# A minibinder for a Caldibacillus debilis antiterminator

The starting design is a 63-residue minibinder that lays two helices against a mostly helical surface of its target, a transcriptional antiterminator from Caldibacillus debilis. The structures and binding effects described here are computed estimates, presumably reasonable but never measured.

Target sequence, possibly one domain of the protein: MIMRFQELTTRLELLQEQGLINEKVCRVTESVFEELARLVKKDSIEQAEMVFTHLPLALMRIVNGENIDRPDPFILEEMKRSEHFPVAETLVHFIEKLWEKSLPQGEKDFLYIHFINLLNINQGGDELEDCHRGTSGEEGDRRKN

Starting binder: PPPPPFSRRFFLSTFRQALMDAVEIFDELEEKGDPDPEVIPELEKILEELLEELREYAESVSD

Computed backbone of the complex, before any changes:
């Protein structure tokens, strides 16, 4: 599934007109879409629905003074091992600059997870691994990352 | 059995959270009691697109 900017803006306008999100949330969400599109060098983003359903509502939870629990520690450990984690951190810092304050840790953690998943899909994480794999003797009990 | 793949468990966590966010939209619209008719097709689109992303993931790991 591919998402384009106009489809996102149409959705956000509807949600805003219904009072579900505010204008600042719309602007931050749209800016994140544009930054992700630039990073993956596409004018549309594959499998973006999870991120762009989550992000505007995560920001509105913060506006409403609500919090969420952090992800399972096992998931957090895998998050930190991802090659995409530094870019995910940069994206969350980008959001915090636009938001003008830091986000609660639980919201940041889920955003990291969403961005890592999206970057892996749009940048072909498997292909990065395969480019340099030798056929060598195999360490059968070593785990892939 | 081998440990769960990073992306599988990771994907399910992200999908579950996105689905919970979609449910929150329904809850808020129910509280308002009179949503704009244009919102319903957009909610259908959100759910349909989430399901398609789950289906695409399931296909990518079944082989």
């Amino acid at each position: 599934m591919i998402m384009r900017f106009q489809e996102l803006t149409t959705r956000l306008e509807l949600l805003q007109e219904q009072g579900l999100i505010n204008e600042k949330v719309c602007r931050v969400t749209e800016s994140v879409f544009e930054e992700l599109a630039r990073l993956v060098k596409k004018d549309s983003i594959e499998q973006a629905e999870m991120v762009f359903t989550h992000l505007p509502l995560a920001l509105m939870r913060i506006v409403n003074g609500e919090n969420i629990d952090r992800p399972d520690p096992f998931i957090l450990e895998e998050m930190k091992r991802s090659e995409h984690f530094p870019v995910a951190e940069t994206l969350v810092h980008f959001i915090e600059k636009l938001w003008e304050k830091s986000l609660p840790q639980g919201e940041k953690d889920f955003l990291y997870i969403h961005f890592i998943n999206l970057l892996n899909i749009n940048q072909g994480g498997d292909e990065l691994e395969d480019c340099h794999r030798g056929t060598s003797g195999e360490e059968g009990d070593r785990r892939k990352n | 059995p081998p440990p769960p793949p990073f992306s599988r468990r990771f994907f399910l966590s992200t999908f579950r959270q996105a689905l919970m966010d979609a449910v929150e939209i329904f809850d808020e619209l129910e509280e308002k009691g009179d949503p704009d008719p244009e919102v319903i097709p957009e909610l259908e689109k959100i759910l349909e697109e989430l399901l398609e992303e789950l289906r695409e993931y399931a296909e990518s790991v079944s082989d």

The binder's Phe6, in the opening loop, and Phe10, in helix 1, rest near target Glu78 and Ile116. Helix 1 continues past target Met50, His114, His54 and Leu57, and its Asp21 and Glu24 pair with target Arg61. Helix 2 offers Glu42 and Glu49 to target Arg11 and ends near target Met1 and Gln47. Each step makes a substitution in the working design, meaning the best one so far.

## Glu28Asp

Q: Would Glu28Asp make the binder hold the target any differently?

A: No, predicted binding is essentially the same. The shorter acid on helix 1 still lies against target Leu20, so glutamate's extra reach seems unnecessary. The working design keeps Glu28.

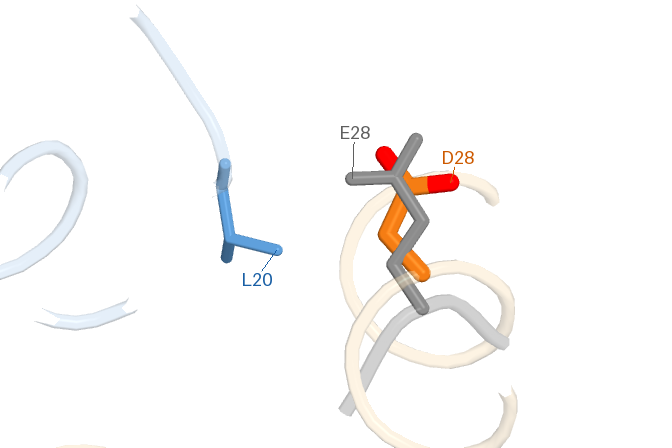
Glu28Asp beside target Leu20, with the old side chain gray, the new one orange and the target residue blue. Throughout, dashed lines are the polar contacts of just the one model drawn; some don't hold up in repeat predictions, and the text doesn't count them.

## Glu53Asn

Q: In the model, does Glu53Asn tighten or loosen the complex?

A: Neither. On helix 2, Glu53 hydrogen-bonds to the backbone of target Ala48, Glu49 and Met50. Neutral asparagine gives up that arrangement but bonds to target Glu49 and touches Gln47 and Met50, which may compensate. Helix 1 loses some contact with target Met50 and His114. Glu53 stays.

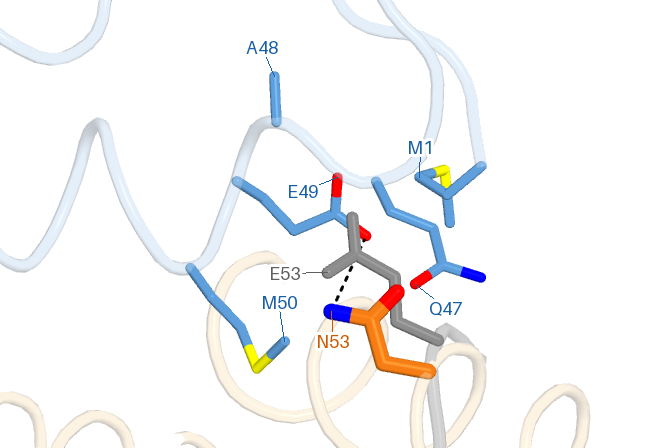
Glu53Asn with target Gln47, Ala48, Glu49 and Met50.

## Phe6Trp

Q: Is Phe6Trp an upgrade?

A: No, the prediction is more of a sidegrade. Phenylalanine in the opening loop leans on target Glu78 and Ile116, while tryptophan retains only Glu78. The larger ring appears tolerated without adding anything, and Phe6 remains.

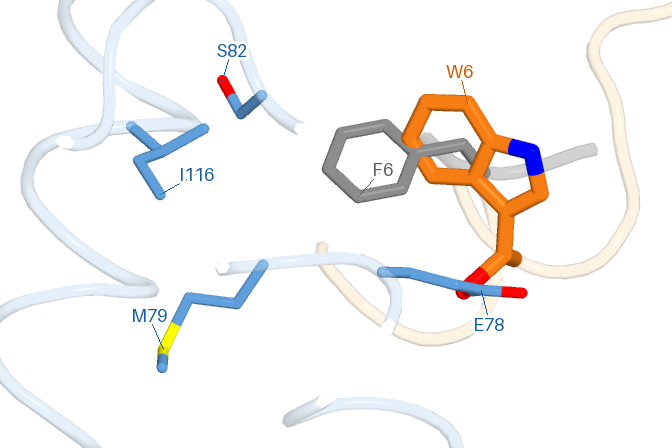
Phe6Trp with target Glu78, Met79, Ser82 and Ile116.

## Ile25Arg

Q: What does Ile25Arg do to the predicted strength of the complex?

A: It weakens it. Ile25 on helix 1 makes a hydrophobic contact with target Leu57. The arginine variant cannot be placed reliably, so its contacts are unknown, but a long, charged side chain probably suits this nonpolar patch poorly. Ile25 is retained.

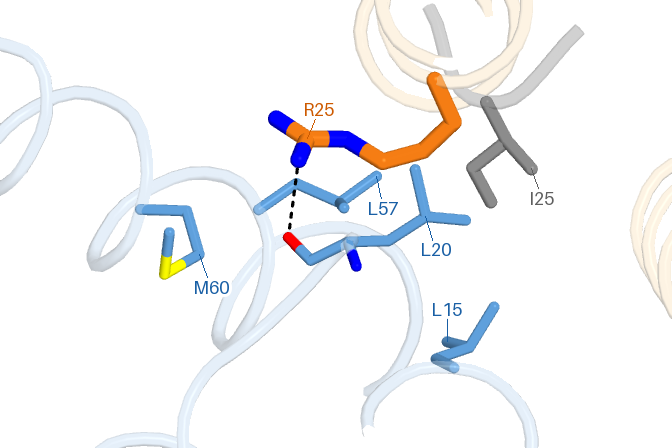
Ile25Arg with target Leu15, Leu20, Leu57 and Met60.

## Glu49Ile

Q: After Glu49Ile, is the binder expected to bind more or less avidly?

A: Less avidly. The binder's Glu49, on helix 2, forms a salt bridge with target Arg11 and touches Met1 and the target's own Glu49. Isoleucine removes the repulsion between the acids but cannot form the bridge, which may matter more. The variant's position on the target is uncertain, and the binder keeps its glutamate.

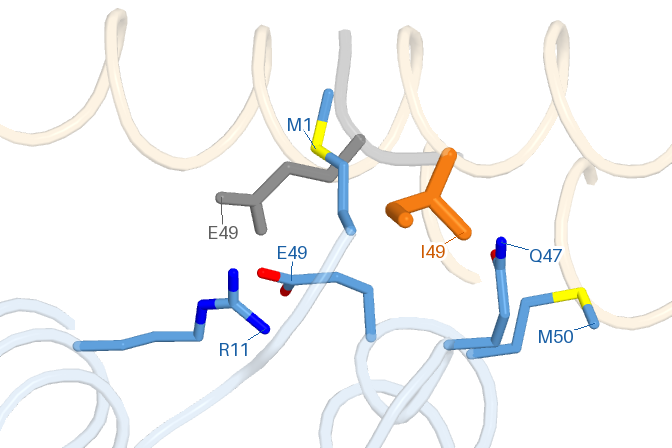
Binder Glu49Ile with target Met1, Arg11 and Glu49.

## Phe10Gln

Q: If Phe10Gln were made, would binding suffer?

A: No, it is predicted to hold steady. Phe10 on helix 1 nestles among target Ile75, Glu78, Met79, Ile113 and Ile116, whereas polar glutamine reaches only Ile113. The contacts do not explain why so much packing can go unmissed. Phe10 stays.

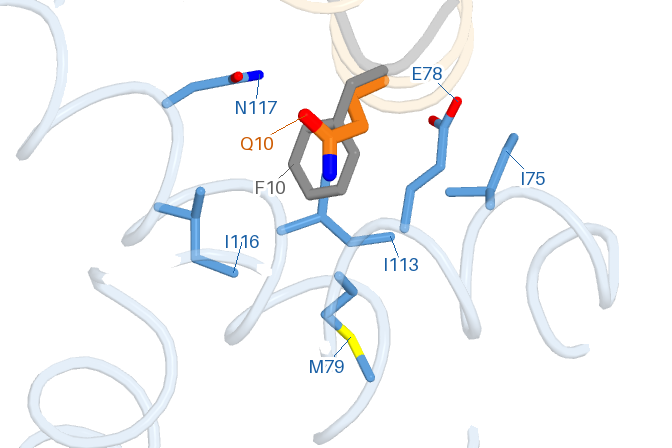
Phe10Gln with target Ile75, Glu78, Met79, Ile113 and Ile116.

## Phe15Tyr

Q: Would Phe15Tyr bind any differently from the working design?

A: No, hardly at all in the model. Phe15 on helix 1 rests on target Met50, which the more polar tyrosine only grazes. Binder Phe11 also leaves that methionine while binder Glu53 meets it, perhaps offsetting the loss. The substitution is not adopted.

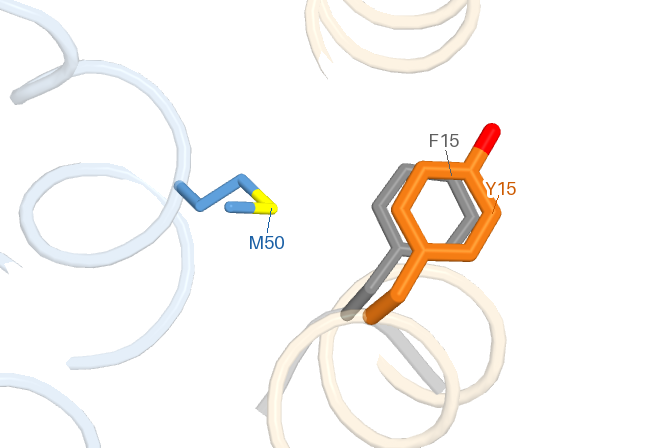
Phe15Tyr beside target Met50.

## Pro4Lys

Q: Does Pro4Lys tighten or loosen the modelled complex?

A: Neither. This position in the opening loop has no lasting contact with the target as proline or as lysine, so the added charge and flexibility presumably have little to act on. Pro4 remains.

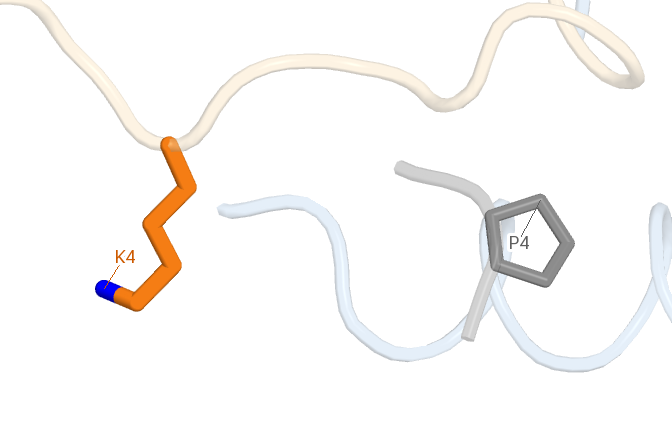
Pro4Lys, with the old binder overlaid on the new pose and no target residue near enough to draw.

## Asp36Ala

Q: Does Asp36Ala count as an upgrade?

A: No, it is a predicted sidegrade. In the loop between the binder's helices, alanine removes a negative charge near target Glu17 and preserves the backbone hydrogen bond to target Gln18. That bond needs no particular side chain, and the repulsion was apparently minor. Asp36 stays.

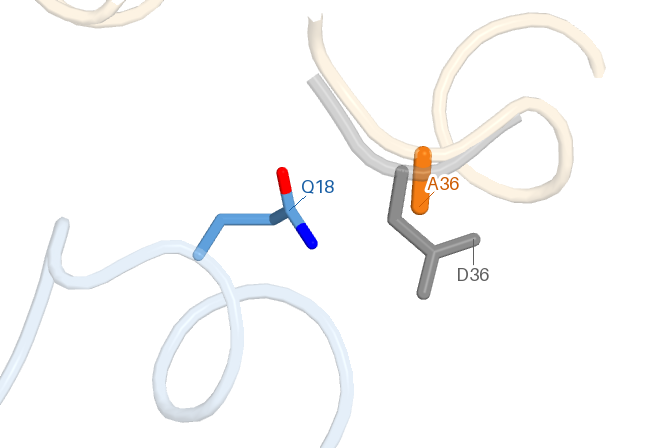
Asp36Ala beside target Gln18.

## Glu28Trp

Q: What does Glu28Trp do to the strength of the complex?

A: Nothing notable is predicted. The large ring on helix 1 exchanges contact with target Leu20 for Leu57 and Met60. With glutamate, aspartate and tryptophan faring alike, this position looks permissive. The working design is unchanged.

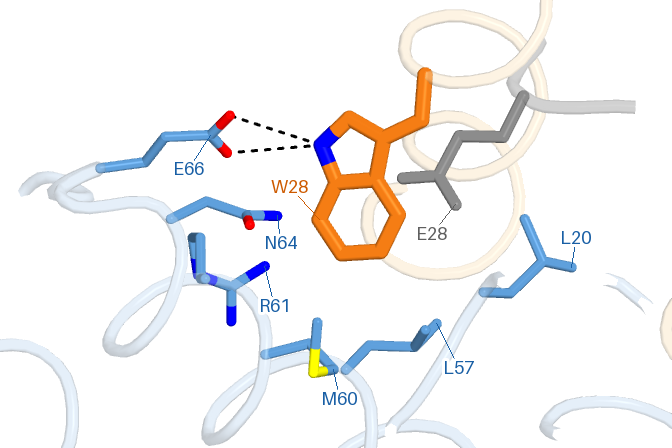
Glu28Trp with target Leu20, Leu57 and Met60.

## Thr14Tyr

Q: With Thr14Tyr, does the binder bind more or less avidly?

A: Apparently neither; computed binding looks unchanged. Tyrosine on helix 1 keeps threonine's contacts with target Ile113 and His114, reaches Met50 and hydrogen-bonds to Asn117. However, the binder shifts: its Phe11 and Phe15 leave target Met50, and its Glu49 loses the salt bridge to target Arg11. Gains and losses may cancel, and tyrosine is not kept.

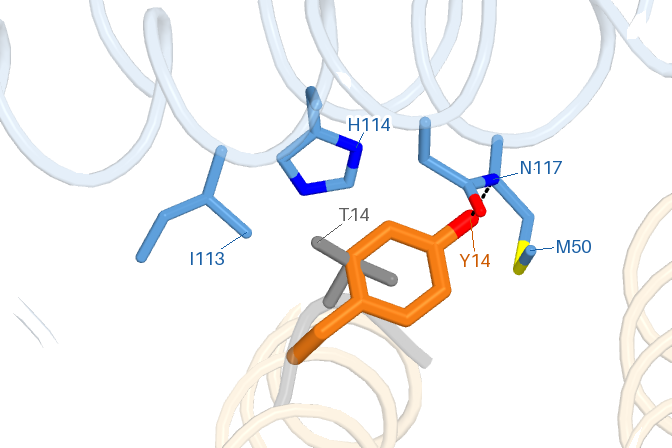
Thr14Tyr with target Met50, Ile113, His114 and Asn117.

## Glu42Asp

Q: Would binding suffer with Glu42Asp?

A: Yes, it is predicted to suffer. Glu42 on helix 2 lies against target Arg11 and Leu14 and forms a salt bridge with the arginine. Aspartate has the same charge on a shorter arm, so reach may be the problem, though no dependable structure emerges to confirm it. Glu42 stays.

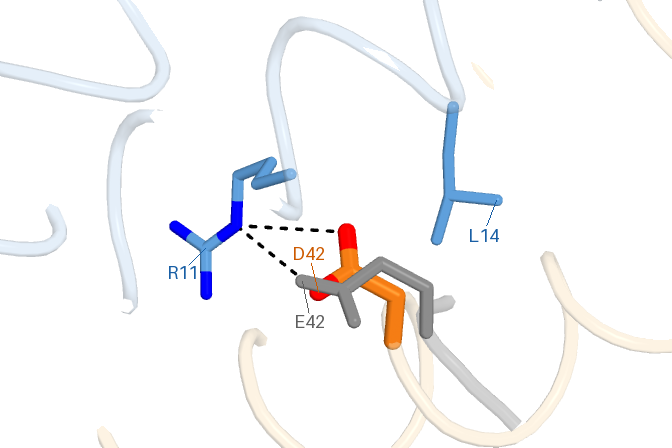
Glu42Asp with target Arg11 and Leu14.

## Glu53Lys

Q: Would Glu53Lys change how strongly the binder holds the target?

A: No, not appreciably in the prediction. Lysine abandons glutamate's bonds to the target backbone, instead hydrogen-bonding to target Gln47 and touching Met50. Nearby on helix 2, binder Glu49 picks up a bond to the backbone of target Ala48. As with asparagine, the interface seems able to rearrange. Glu53 remains.

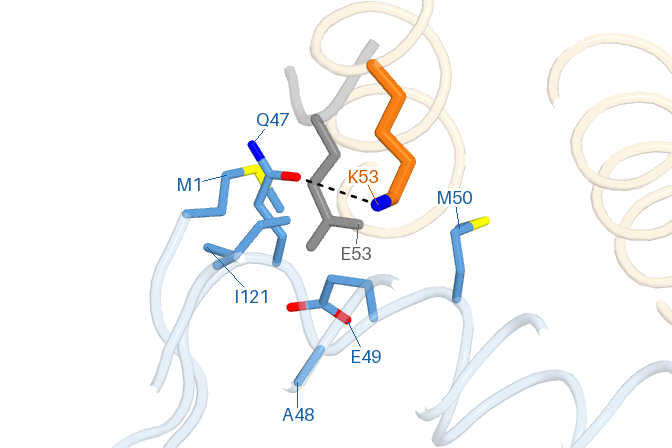
Glu53Lys with target Gln47, Ala48, Glu49 and Met50.

## Glu42Ser

Q: In the model, does Glu42Ser tighten or loosen the complex?

A: It loosens it. Small, neutral serine loses the salt bridge and only brushes target Arg11 and Leu14. Together with the aspartate result, this suggests that helix 2 needs an acid long enough to meet the arginine and cover the leucine. Glu42 is retained.

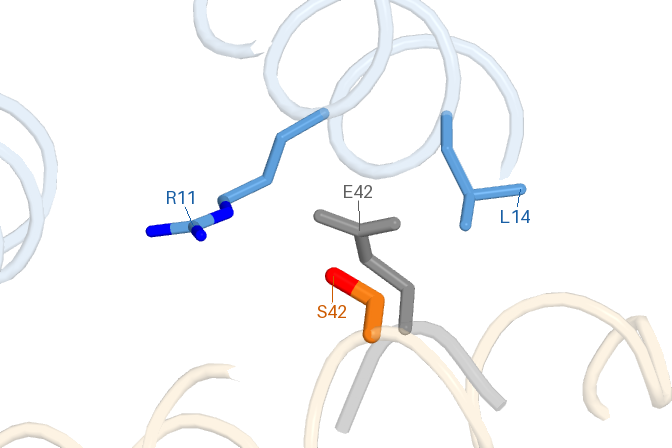
Glu42Ser with target Arg11 and Leu14.

## Asp21Phe

Q: Is Asp21Phe an upgrade?

A: No, a predicted downgrade. Asp21, midway along helix 1, hydrogen-bonds to target His54, touches Leu57 and pairs with Arg61. A bulky, nonpolar ring can supply neither polar interaction, which is the likely cost, although the variant's placement is too uncertain to read. Asp21 stays.

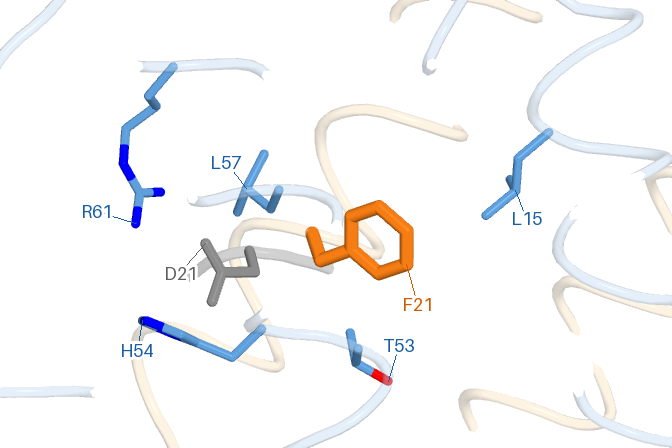
Asp21Phe with target Thr53, His54, Leu57 and Arg61.

## Gln17Arg

Q: How does Gln17Arg affect the predicted strength of the complex?

A: It strengthens it greatly. Gln17 on helix 1 touches target His54 and Phe110; arginine keeps both and extends to Ile68 and His114. The backbone of binder Thr14 also gains a hydrogen bond to target His114, and binder Ile25 and Lys32 settle against target Leu20. Arginine's long chain and flat tip plausibly fill this aromatic-rich site better, outweighing the like charge of nearby target Arg61. Arg17 joins the working design.

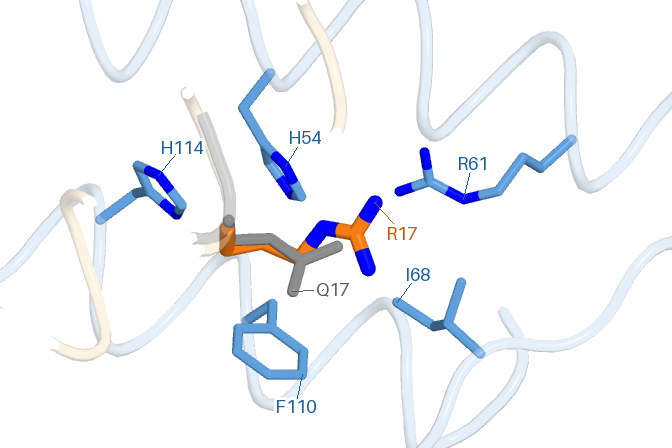
Gln17Arg with target His54, Arg61, Ile68, Phe110 and His114.

## Phe6Ser

Q: After Phe6Ser, is binding expected to be more or less avid?

A: Far less avid. In the working design, now carrying Arg17, Phe6 lies against target Glu78, Ile116 and Asn120. Serine makes no persistent contact, and binder Pro5, Ser7 and Ser13 lose their holds on target Asn120, Glu78 and Ile75, respectively. A new salt bridge from binder Arg9 to target Glu78 does not compensate. Since tryptophan was tolerated in the starting design, a large ring probably anchors this loop. Phe6 stays.

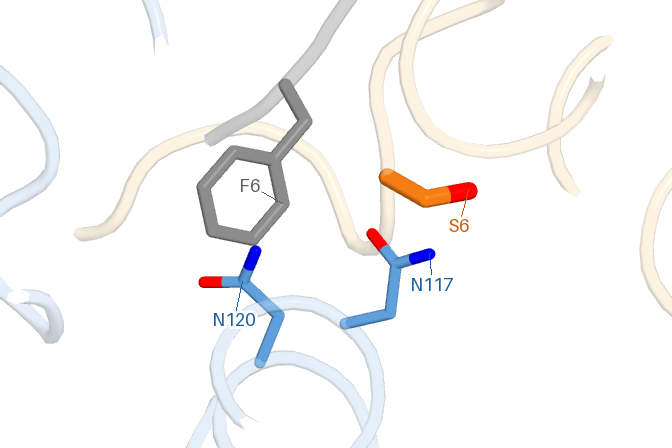
Phe6Ser near target Asn117 and Asn120, with the old binder overlaid on the new pose.

## Val39Ile

Q: If Val39Ile were made, would binding suffer?

A: No, modelled binding would hold steady. The slightly larger side chain on helix 2 keeps target Gln18 and adds Leu14. Meanwhile, binder Glu38 loses that same leucine and binder Ile25 loses target Leu20, so the trade looks even. Val39 remains.

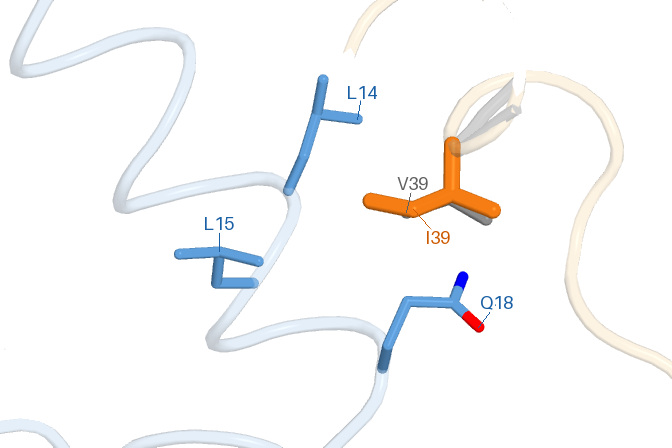
Val39Ile with target Leu14, Leu15 and Gln18.

## Thr14Gly

Q: Would Thr14Gly bind any differently from the working design?

A: Yes, more strongly, by prediction. Glycine gives up threonine's packing against target His114 but preserves the backbone hydrogen bond to it. Farther along helix 1, Asp21 gains contact with target Thr53 while losing its hydrogen bond to His54, and binder Glu24 meets target Leu57. The helix may seat better without the side chain, but bulky tyrosine was tolerated earlier and glycine usually destabilizes helices, so the cause is unclear. Gly14 is carried forward.

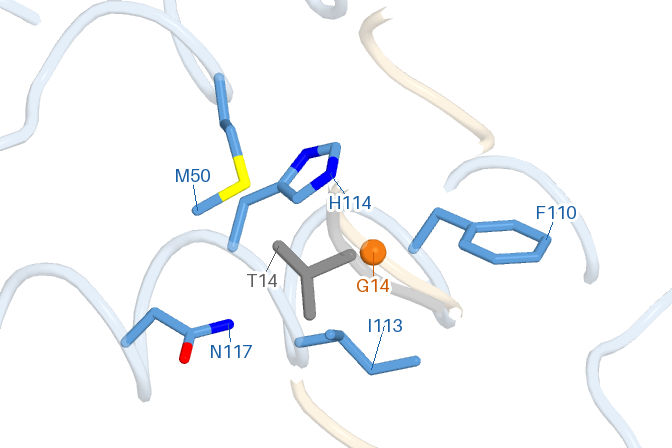
Thr14Gly with target Met50, Phe110, Ile113 and His114.

## Thr14Gly + Gln17Arg

The best design overall carries Thr14Gly + Gln17Arg and is predicted to bind far better than the start, with a confidently modelled interface.

Final binder: PPPPPFSRRFFLSGFRRALMDAVEIFDELEEKGDPDPEVIPELEKILEELLEELREYAESVSD

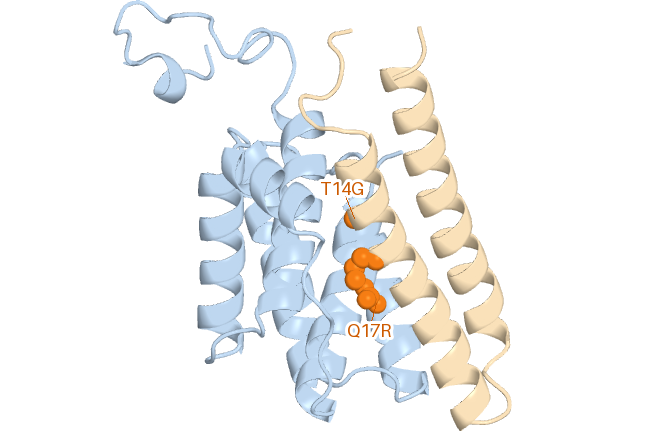
The whole final complex, with the target pale blue, the binder pale orange and Thr14Gly + Gln17Arg marked by orange spheres.

## What this target wants from a binder

On helix 1, the predictions favor arginine at position 17, reaching among target His54, Ile68, Phe110 and His114. With that arginine present, they prefer glycine to threonine at position 14. They also favor aspartate at 21 facing target Arg61, a hydrophobic side chain at 25 against target Leu57 and Leu20, and an aromatic ring at loop position 6. On helix 2, they favor glutamates at 42 and 49 beside target Arg11.

The changes to avoid are shrinking binder Phe6 to serine, putting arginine at 25, shortening Glu42, and replacing the acids at 21 or 49 with hydrophobic residues. Binder positions 4, 10, 15, 28, 36, 39 and 53 accept the substitutions tried with little predicted effect, even where the original side chain makes extensive contact with the target.